Mutating a minibinder against a fungal Ig-like protein

The target was an Ig-like domain-containing protein from Sordariales.

Target sequence, possibly a single domain: MKPTTALLPLFTLLTSASATPVSSRAITSADFSNFSVSCSGTTCSYSTNIVLSDSTAFRCTHSTTGATIPANSGFWSCTAANLFLRFNKLPNPTAAYRIVLTDARVPGSSMTVSHLSPVSEWPGDAAYTGPSSFTAS

Starting binder sequence: MEERVVRYLKRFAGSPELVEKELRKFPIFRDARIKLKFSPDFYIFLIENDKYNYILQVQGDKMSLKLAN

Modelled complex:
């Protein structure tokens, strides 16, 4: 007749209902795997698998014409809508490729995560020889 | 700069064709490669040039232009 359970459920339910969960946060990271960039002849080919911190998994691919990788890859094609991948080669003194994923799935609210890959991982601007897995944040 | 561009473009948001035309009046975007992507209730322009990549999202009267480098 004096159930502790009744007090806890009512008080707990009201507290839980009043504590609006933070709307799903924007992603905080993206895990890349099987990241591959290489040039052969006059074509450079790009591919990677990606898993976001919200568990969304997808694959991105791209192709460019030329014997070497351009300084700006342009936007890759990804199998998930409104997720956009590219890289840009940064000049000295940074001397790295910045690999950037933009999450544009929420209208009016896009955000980016990135990874810096030192130019030593990109011999001759013609292949990627660094780790095939890494995290952008 | 992005806020100024968005403030100018908002009046054209009902027509993706006009938004693209007016976007190219800004020198940074004049010669950009621009691709339009539709989603069920908003649209996106992917904007690329040799140095910069931008994403312009448009839904109703909400518009966001962000550097994506």
């Amino acid at each position: 007749m004096k159930p502790t359970t009744a007090l806890l459920p009512l008080f707990t339910l009201l507290t839980s209902a009043s504590a609006t969960p933070v709307s799903s946060r924007a992603i905080t990271s993206a895990d890349f795997s099987n990241f591959s960039v290489s040039c052969s002849g006059t074509t450079c080919s790009y591919s990677t698998n990606i898993v976001l911190s919200d568990s969304t998994a997808f694959r991105c691919t791209h192709s460019t014409t030329g014997a070497t990788i351009p300084a700006n890859s342009g936007f890759w094609s990804c199998t998930a809508a409104n997720l956009f991948l590219r890289f840009n080669k940064l000049p000295n003194p940074t001397a790295a490729y910045r690999i950037v994923l933009t999450d544009a799935r929420v209208p009016g609210s896009s955000m980016t995560v990135s990874h810096l890959s030192p130019v030593s991982e990109w011999p001759g601007d013609a292949a990627y020889t660094g780790p095939s897995s890494f995290t952008a944040s | 700069m992005e806020e100024r561009v968005v403030r100018y473009l908002k009046r054209f948001a009902g027509s993706p064709e006009l938004v693209e035309k007016e976007l190219r009046k800004f020198p940074i975007f004049r010669d950009a490669r621009i691709k339009l992507k539709f989603s069920p209730d908003f649209y996106i322009f992917l904007i690329e040039n040799d140095k910069y990549n931008y994403i312009l999202q448009v839904q109703g009267d909400k518009m966001s232009l962000k550097l994506a480098n």

All structures and binding effects described here were computed, not measured.

On a quick pass, serine in place of the binder's Asn69 seemed to hurt predicted binding. This terminal loop residue had only grazed the target's Arg86, Asn88, Arg98 and Val100. The mutant could not be placed reliably on the target, and such light contacts did little to explain why.

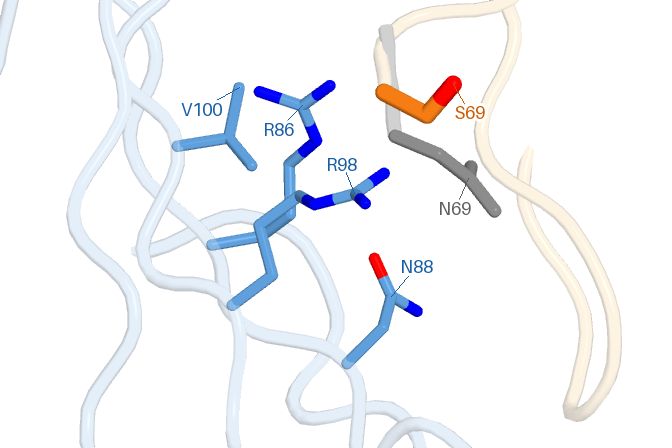
Serine (orange) in place of Asn69 (gray), with the target's Arg86, Asn88, Arg98 and Val100 (blue). Dashes in these pictures mark polar contacts in a single prediction; a bond that most other predictions lack is treated as absent in the text.

With alanine in place of Tyr54, predicted binding stayed put. Either side chain on strand 3 merely brushed the target's Phe75, so the ring appeared dispensable, although the binder's Ala68 lost its packing against Phe75. The starting sequence remained the working design.

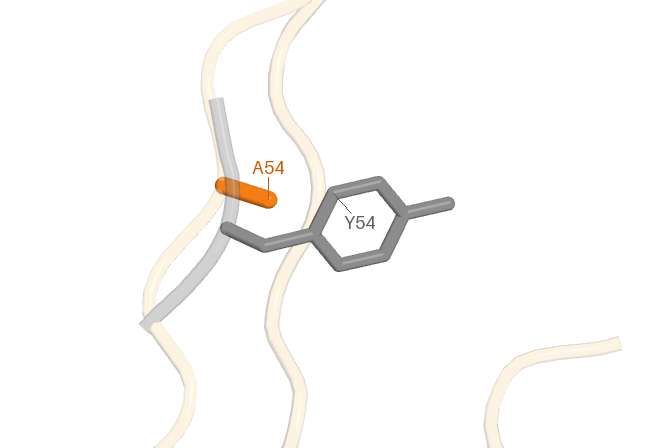
Alanine in place of Tyr54, with no target residue close enough to draw.

Grafting arginine in place of Glu48 onto the working design greatly loosened its modelled grip. The strand 2 glutamate had rested against the target's Phe75, and the mutant had no dependable binding position. Reversing the charge may have been costly on a target surface that included Arg86.

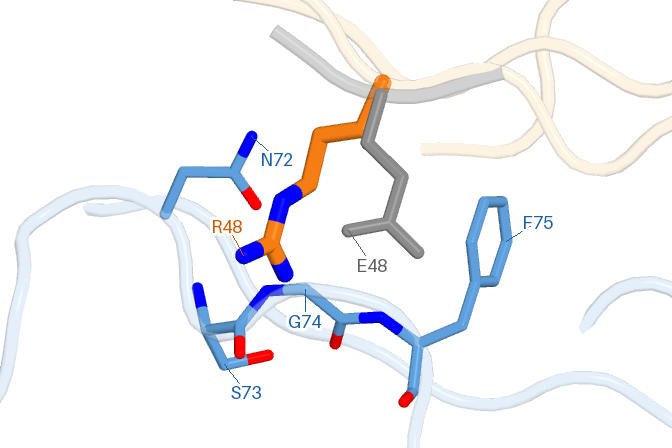
Arginine in place of Glu48, laid onto the earlier pose, with the target's Asn72, Ser73, Gly74 and Phe75.

Glutamine in place of Glu48, together with aspartate in place of Asn53, amounted to a large loss for predicted binding. Both original residues had lain against the target's Phe75, while Asn53, on strand 3, also touched its Arg86 and hydrogen-bonded to its Asn72. The pair moved a negative charge between strands and left the complex uncertain, but neither mutation could be blamed alone.

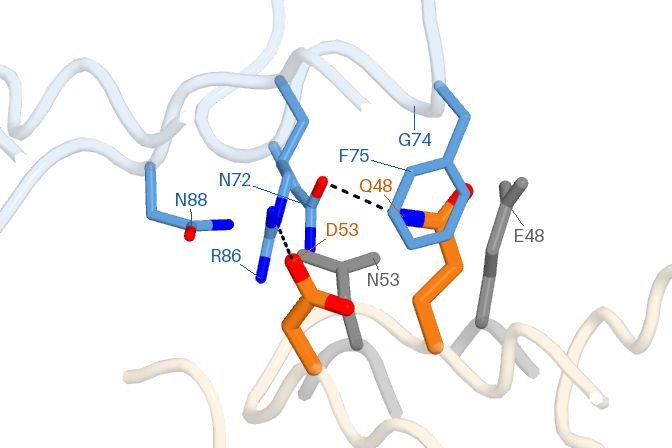
Glutamine in place of Glu48 and aspartate in place of Asn53, with the target's Asn72, Gly74, Phe75, Arg86 and Asn88.

Judged against the working design, the mutant with asparagine in place of Gln59 had a looser predicted hold. The strand 3 glutamine had leaned on the target's Pro107. Asparagine, one carbon shorter, perhaps lacked the reach, though no trustworthy structure emerged to confirm this.

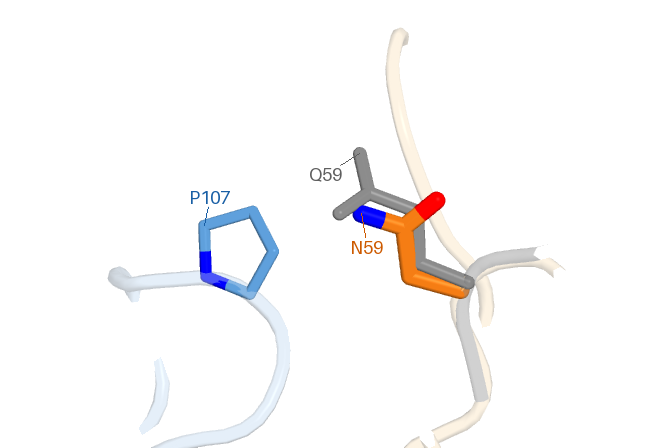
Asparagine in place of Gln59, with the target's Pro107.

At a glance, lysine in place of Ile44 seemed to hurt predicted binding badly. From strand 2, isoleucine had packed against the target's Asn82 and Phe84, whereas the mutant found no convincing fit. Burying a charged group is expensive, so lysine probably made a poor cover for the phenyl ring.

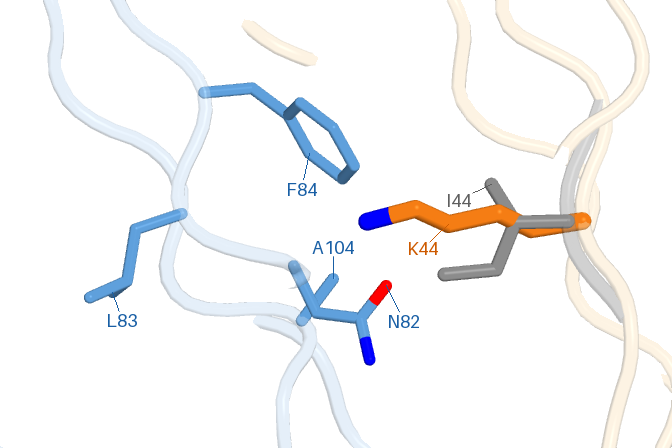
Lysine in place of Ile44, laid onto the earlier pose, with the target's Asn82, Leu83, Phe84 and Ala104.

With leucine in place of Ile47 and glutamine in place of Lys51, predicted binding went down. Ile47, on strand 2, had skimmed the target's Phe75, and the loop residue Lys51 had just reached its Asn72 and Asn88. The mutant's placement was uncertain, and these marginal contacts offered no clear cause.

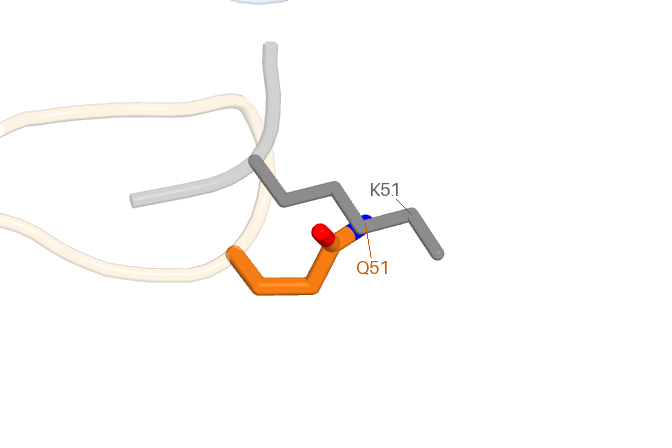
Glutamine in place of Lys51, with no target residue within drawing range.

Putting tryptophan in place of Ile44 sharply loosened the working design's modelled grip. No reliable arrangement replaced isoleucine's contacts with the target's Asn82 and Phe84. Taken with the lysine mutant, this suggested a snug site that needed a side chain both nonpolar and modest in size.

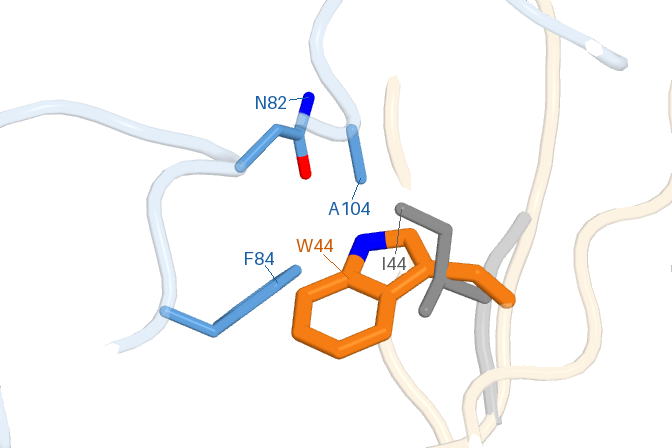
Tryptophan in place of Ile44, laid onto the earlier pose, with the target's Asn82, Phe84 and Ala104.

Tyrosine in place of Ala68 was a large loss for computed binding. This loop alanine had sat against the target's Phe75, with a backbone hydrogen bond to its Arg86. Such a close approach probably left little room for a ring, and the mutant gave no credible complex.

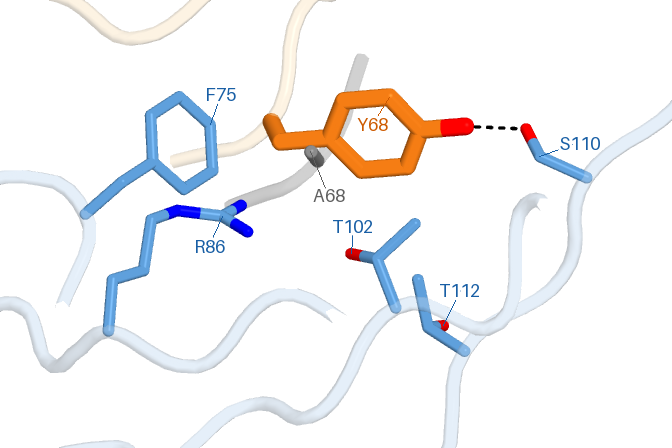
Tyrosine in place of Ala68, with the target's Phe75, Arg86, Thr102, Ser110 and Thr112.

Compared with the working design, the mutant with glycine in place of Asp41 had a far firmer predicted hold. Neither loop residue made steady contact with the target, and the binder's Ser64 even lost its packing against the target's Gly108, so contacts did not explain the gain. Glycine may have eased the turn between strands. The mutation joined the working design.

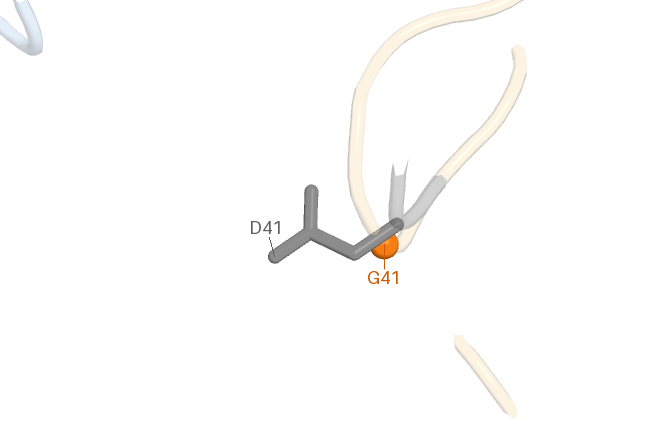
Glycine in place of Asp41, with no target residue near enough to show.

On first inspection, phenylalanine in place of Ala68 seemed to hurt predicted binding severely. Alanine's contacts with the target's Phe75 and Arg86 again gave way to an uncertain complex. Since phenylalanine lacks tyrosine's hydroxyl, bulk was the likelier problem in both mutants.

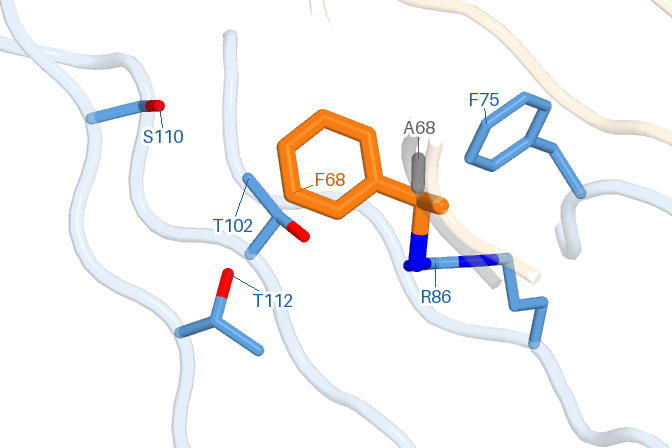
Phenylalanine in place of Ala68, with the target's Phe75, Arg86, Thr102, Ser110 and Thr112.

When serine in place of Asn69 was tried again, now alongside Gly41, predicted binding fell steeply. In this working design, asparagine packed against the target's Asn88 and made a backbone hydrogen bond to its Arg98. Serine offered only a hydrogen bond to Asn88, and may have been too small to seat the binder's tail as well.

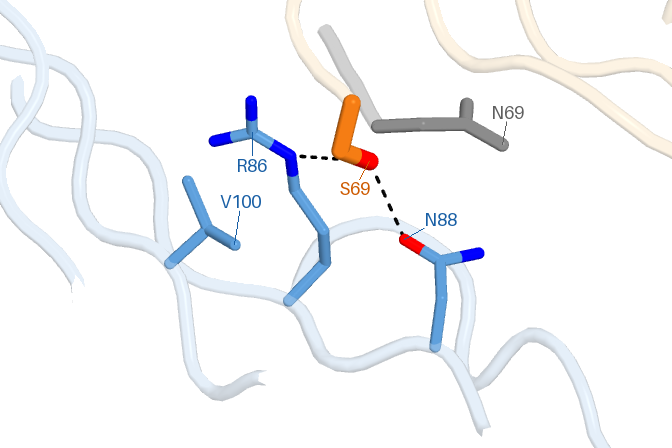
Serine in place of Asn69, with the target's Arg86, Asn88 and Val100.

Grafting glycine in place of Asn53 onto the working design improved its modelled grip. Asparagine had hydrogen-bonded to the target's Asn72 and rested on its Phe75, whereas glycine only grazed Phe75 and Arg86. However, the binder's Glu48 gained a salt bridge with the target's Arg86, Asp50 a backbone hydrogen bond to the target's Asn72, and Gln57 packing against the target's Ala104.

In exchange, Glu48 left the target's Gly74, and the binder's Ala68 and Asn69 lost their backbone hydrogen bonds to the target. Removing a side chain may have cleared space for opposite charges to pair, outweighing those losses. Gly53 was carried forward.

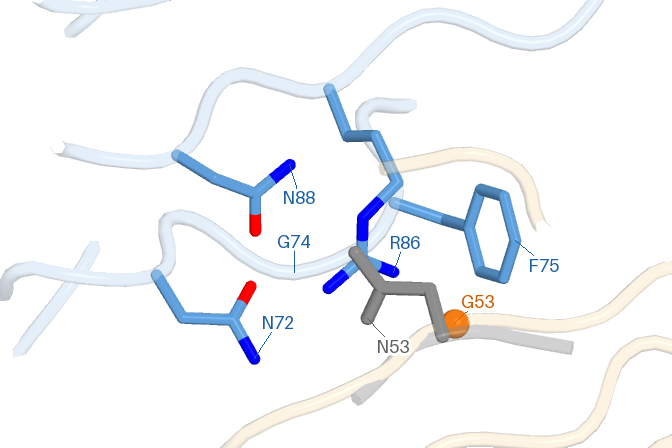
Glycine in place of Asn53, with the target's Asn72, Gly74, Phe75, Arg86 and Asn88.

Valine in place of Ile55, with tyrosine in place of Gln59, counted as a gain for predicted binding. On strand 3, valine kept isoleucine's contacts with the target's Phe75, Phe84 and Thr102, while tyrosine covered its Gly108 as well as Pro107. The binder's Gln57 added packing against that proline and hydrogen bonds to the target's Ser110 and Gly108 backbone. Aromatic rings often sit well on proline, but neither mutation was tested alone, so the credit could not be divided. Both were kept.

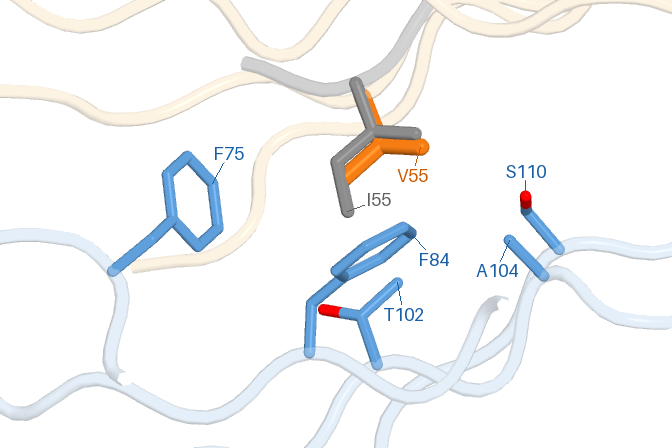
Valine in place of Ile55, with the target's Phe75, Phe84, Thr102, Ala104 and Ser110.

Set beside the working design, the mutant with serine in place of Phe42 and threonine in place of Lys51 had neither a firmer nor a looser predicted hold. On strand 2, serine gave up phenylalanine's packing against the target's Pro107 and just brushed its Asn82, while threonine stayed peripheral. The binder's Gln57 and Tyr59 also lost some packing, but its Lys62 reached the target's Pro107, and its Ser64 the target's Gly108 and Ser110, perhaps compensating. Neither mutation was kept.

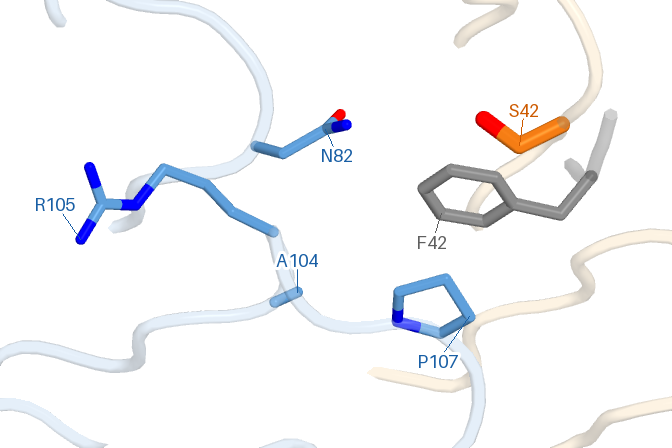
Serine in place of Phe42, with the target's Asn82, Ala104, Arg105 and Pro107.

On a quick look, serine in place of Asn49 seemed neutral for predicted binding. The binder's loop lost its backbone hydrogen bonds to the target's Asn72, and Glu48 lost both its salt bridge with the target's Arg86 and its hydrogen bond to the target's Phe75 backbone. The contacts did not explain this tolerance, which cautioned against treating the salt bridge as essential. Asn49 stayed.

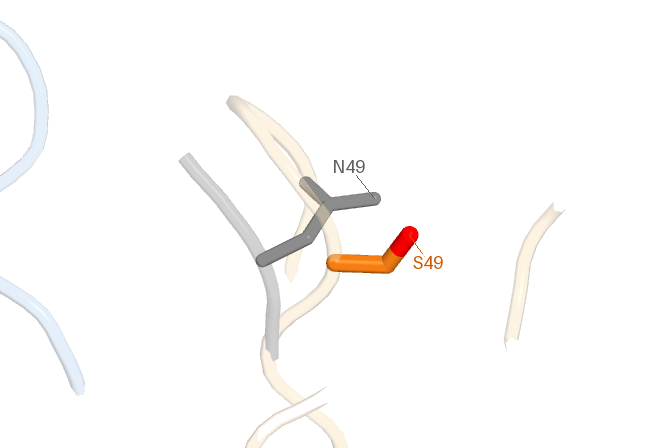
Serine in place of Asn49, with no target residue close enough to appear.

With glutamate in place of Lys51, predicted binding held about level. Lysine had lightly touched the target's Asn72 and Arg86, and glutamate only the former. The position apparently lay too far toward the rim for charge to matter much, and the working design stood.

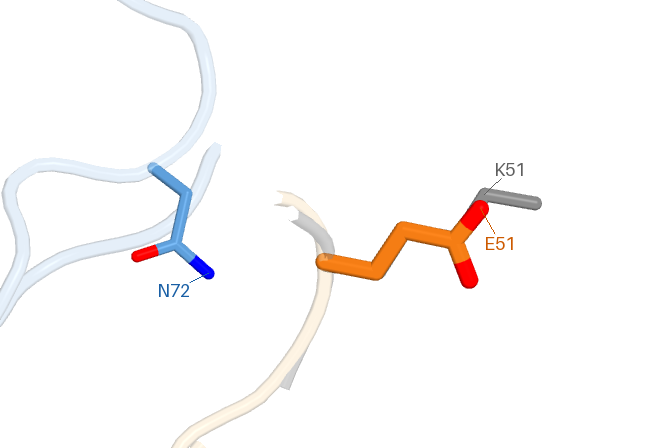
Glutamate in place of Lys51, with the target's Asn72.

Introducing alanine in place of Ile47 left the modelled grip essentially unchanged. Both residues only skimmed the target's Phe75. Side chains alternate sides along a strand, so this one probably faced away while its neighbours Leu46 and Glu48 faced the target. The mutation was not adopted.

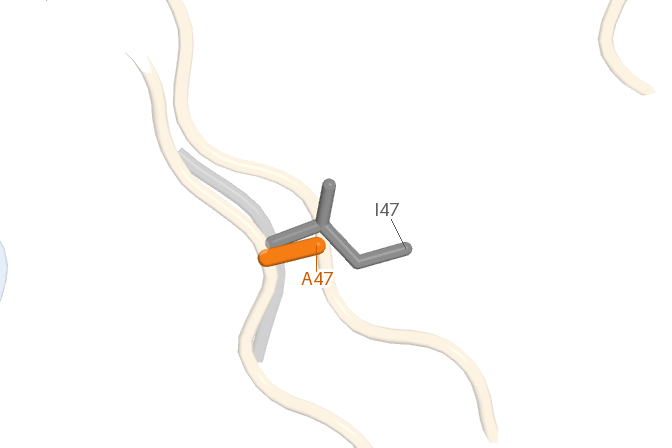
Alanine in place of Ile47, with no target residue in drawing range.

Tyrosine in place of Gln57 came out as a large loss for predicted binding. From strand 3, glutamine had hydrogen-bonded to the target's Ser110 and to the backbone of its Ala104, Val106 and Gly108. Tyrosine lay against that loop's Pro107, Gly108 and Ser110 but kept only the bond to Gly108, and the binder's Tyr59 and Lys66 lost some packing. An amide can donate and accept hydrogen bonds in several directions, which a hydroxyl on a rigid ring probably could not match.

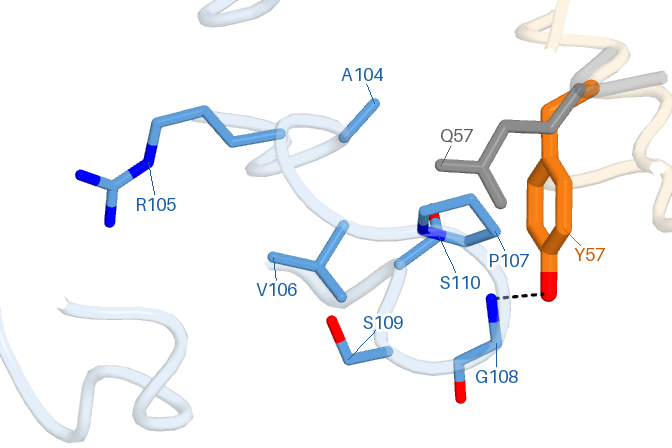
Tyrosine in place of Gln57, with the target's Ala104 through Ser110.

The best design overall carried glycine in place of both Asp41 and Asn53, valine in place of Ile55 and tyrosine in place of Gln59. It was predicted to bind far better than the starting binder, and its interface was modelled with confidence.

Final binder sequence: MEERVVRYLKRFAGSPELVEKELRKFPIFRDARIKLKFSPGFYIFLIENDKYGYVLQVYGDKMSLKLAN

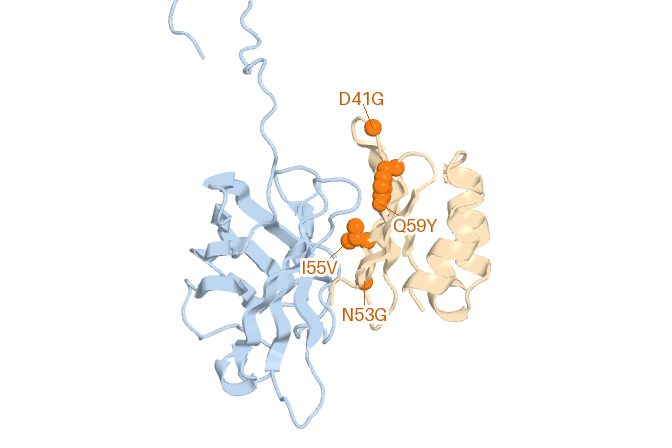
The whole final complex, with the target pale blue, the binder pale orange and the side chains that differ from the start as orange spheres.

Overall, the predictions favored a binder sheet that covered the target's Phe75 and Phe84 with medium-sized aliphatic side chains, here Ile44, Leu46 and Val55, with Glu48 alongside near the target's Arg86. Against the target's loop from Ala104 to Ser110, they favored glutamine at binder position 57 for hydrogen bonding and, at least together with Val55, tyrosine at 59 for packing. They also preferred glycine at binder positions 41 and 53, a small alanine at 68 and asparagine at 69.

Binder positions 42, 47, 49, 51 and 54 each tolerated at least one substitution without a predicted benefit. The predictions argued against lysine or tryptophan at 44, arginine at 48, an aromatic ring at 68, shortening to asparagine at 59 or serine at 69, and trading the amide at 57 for tyrosine.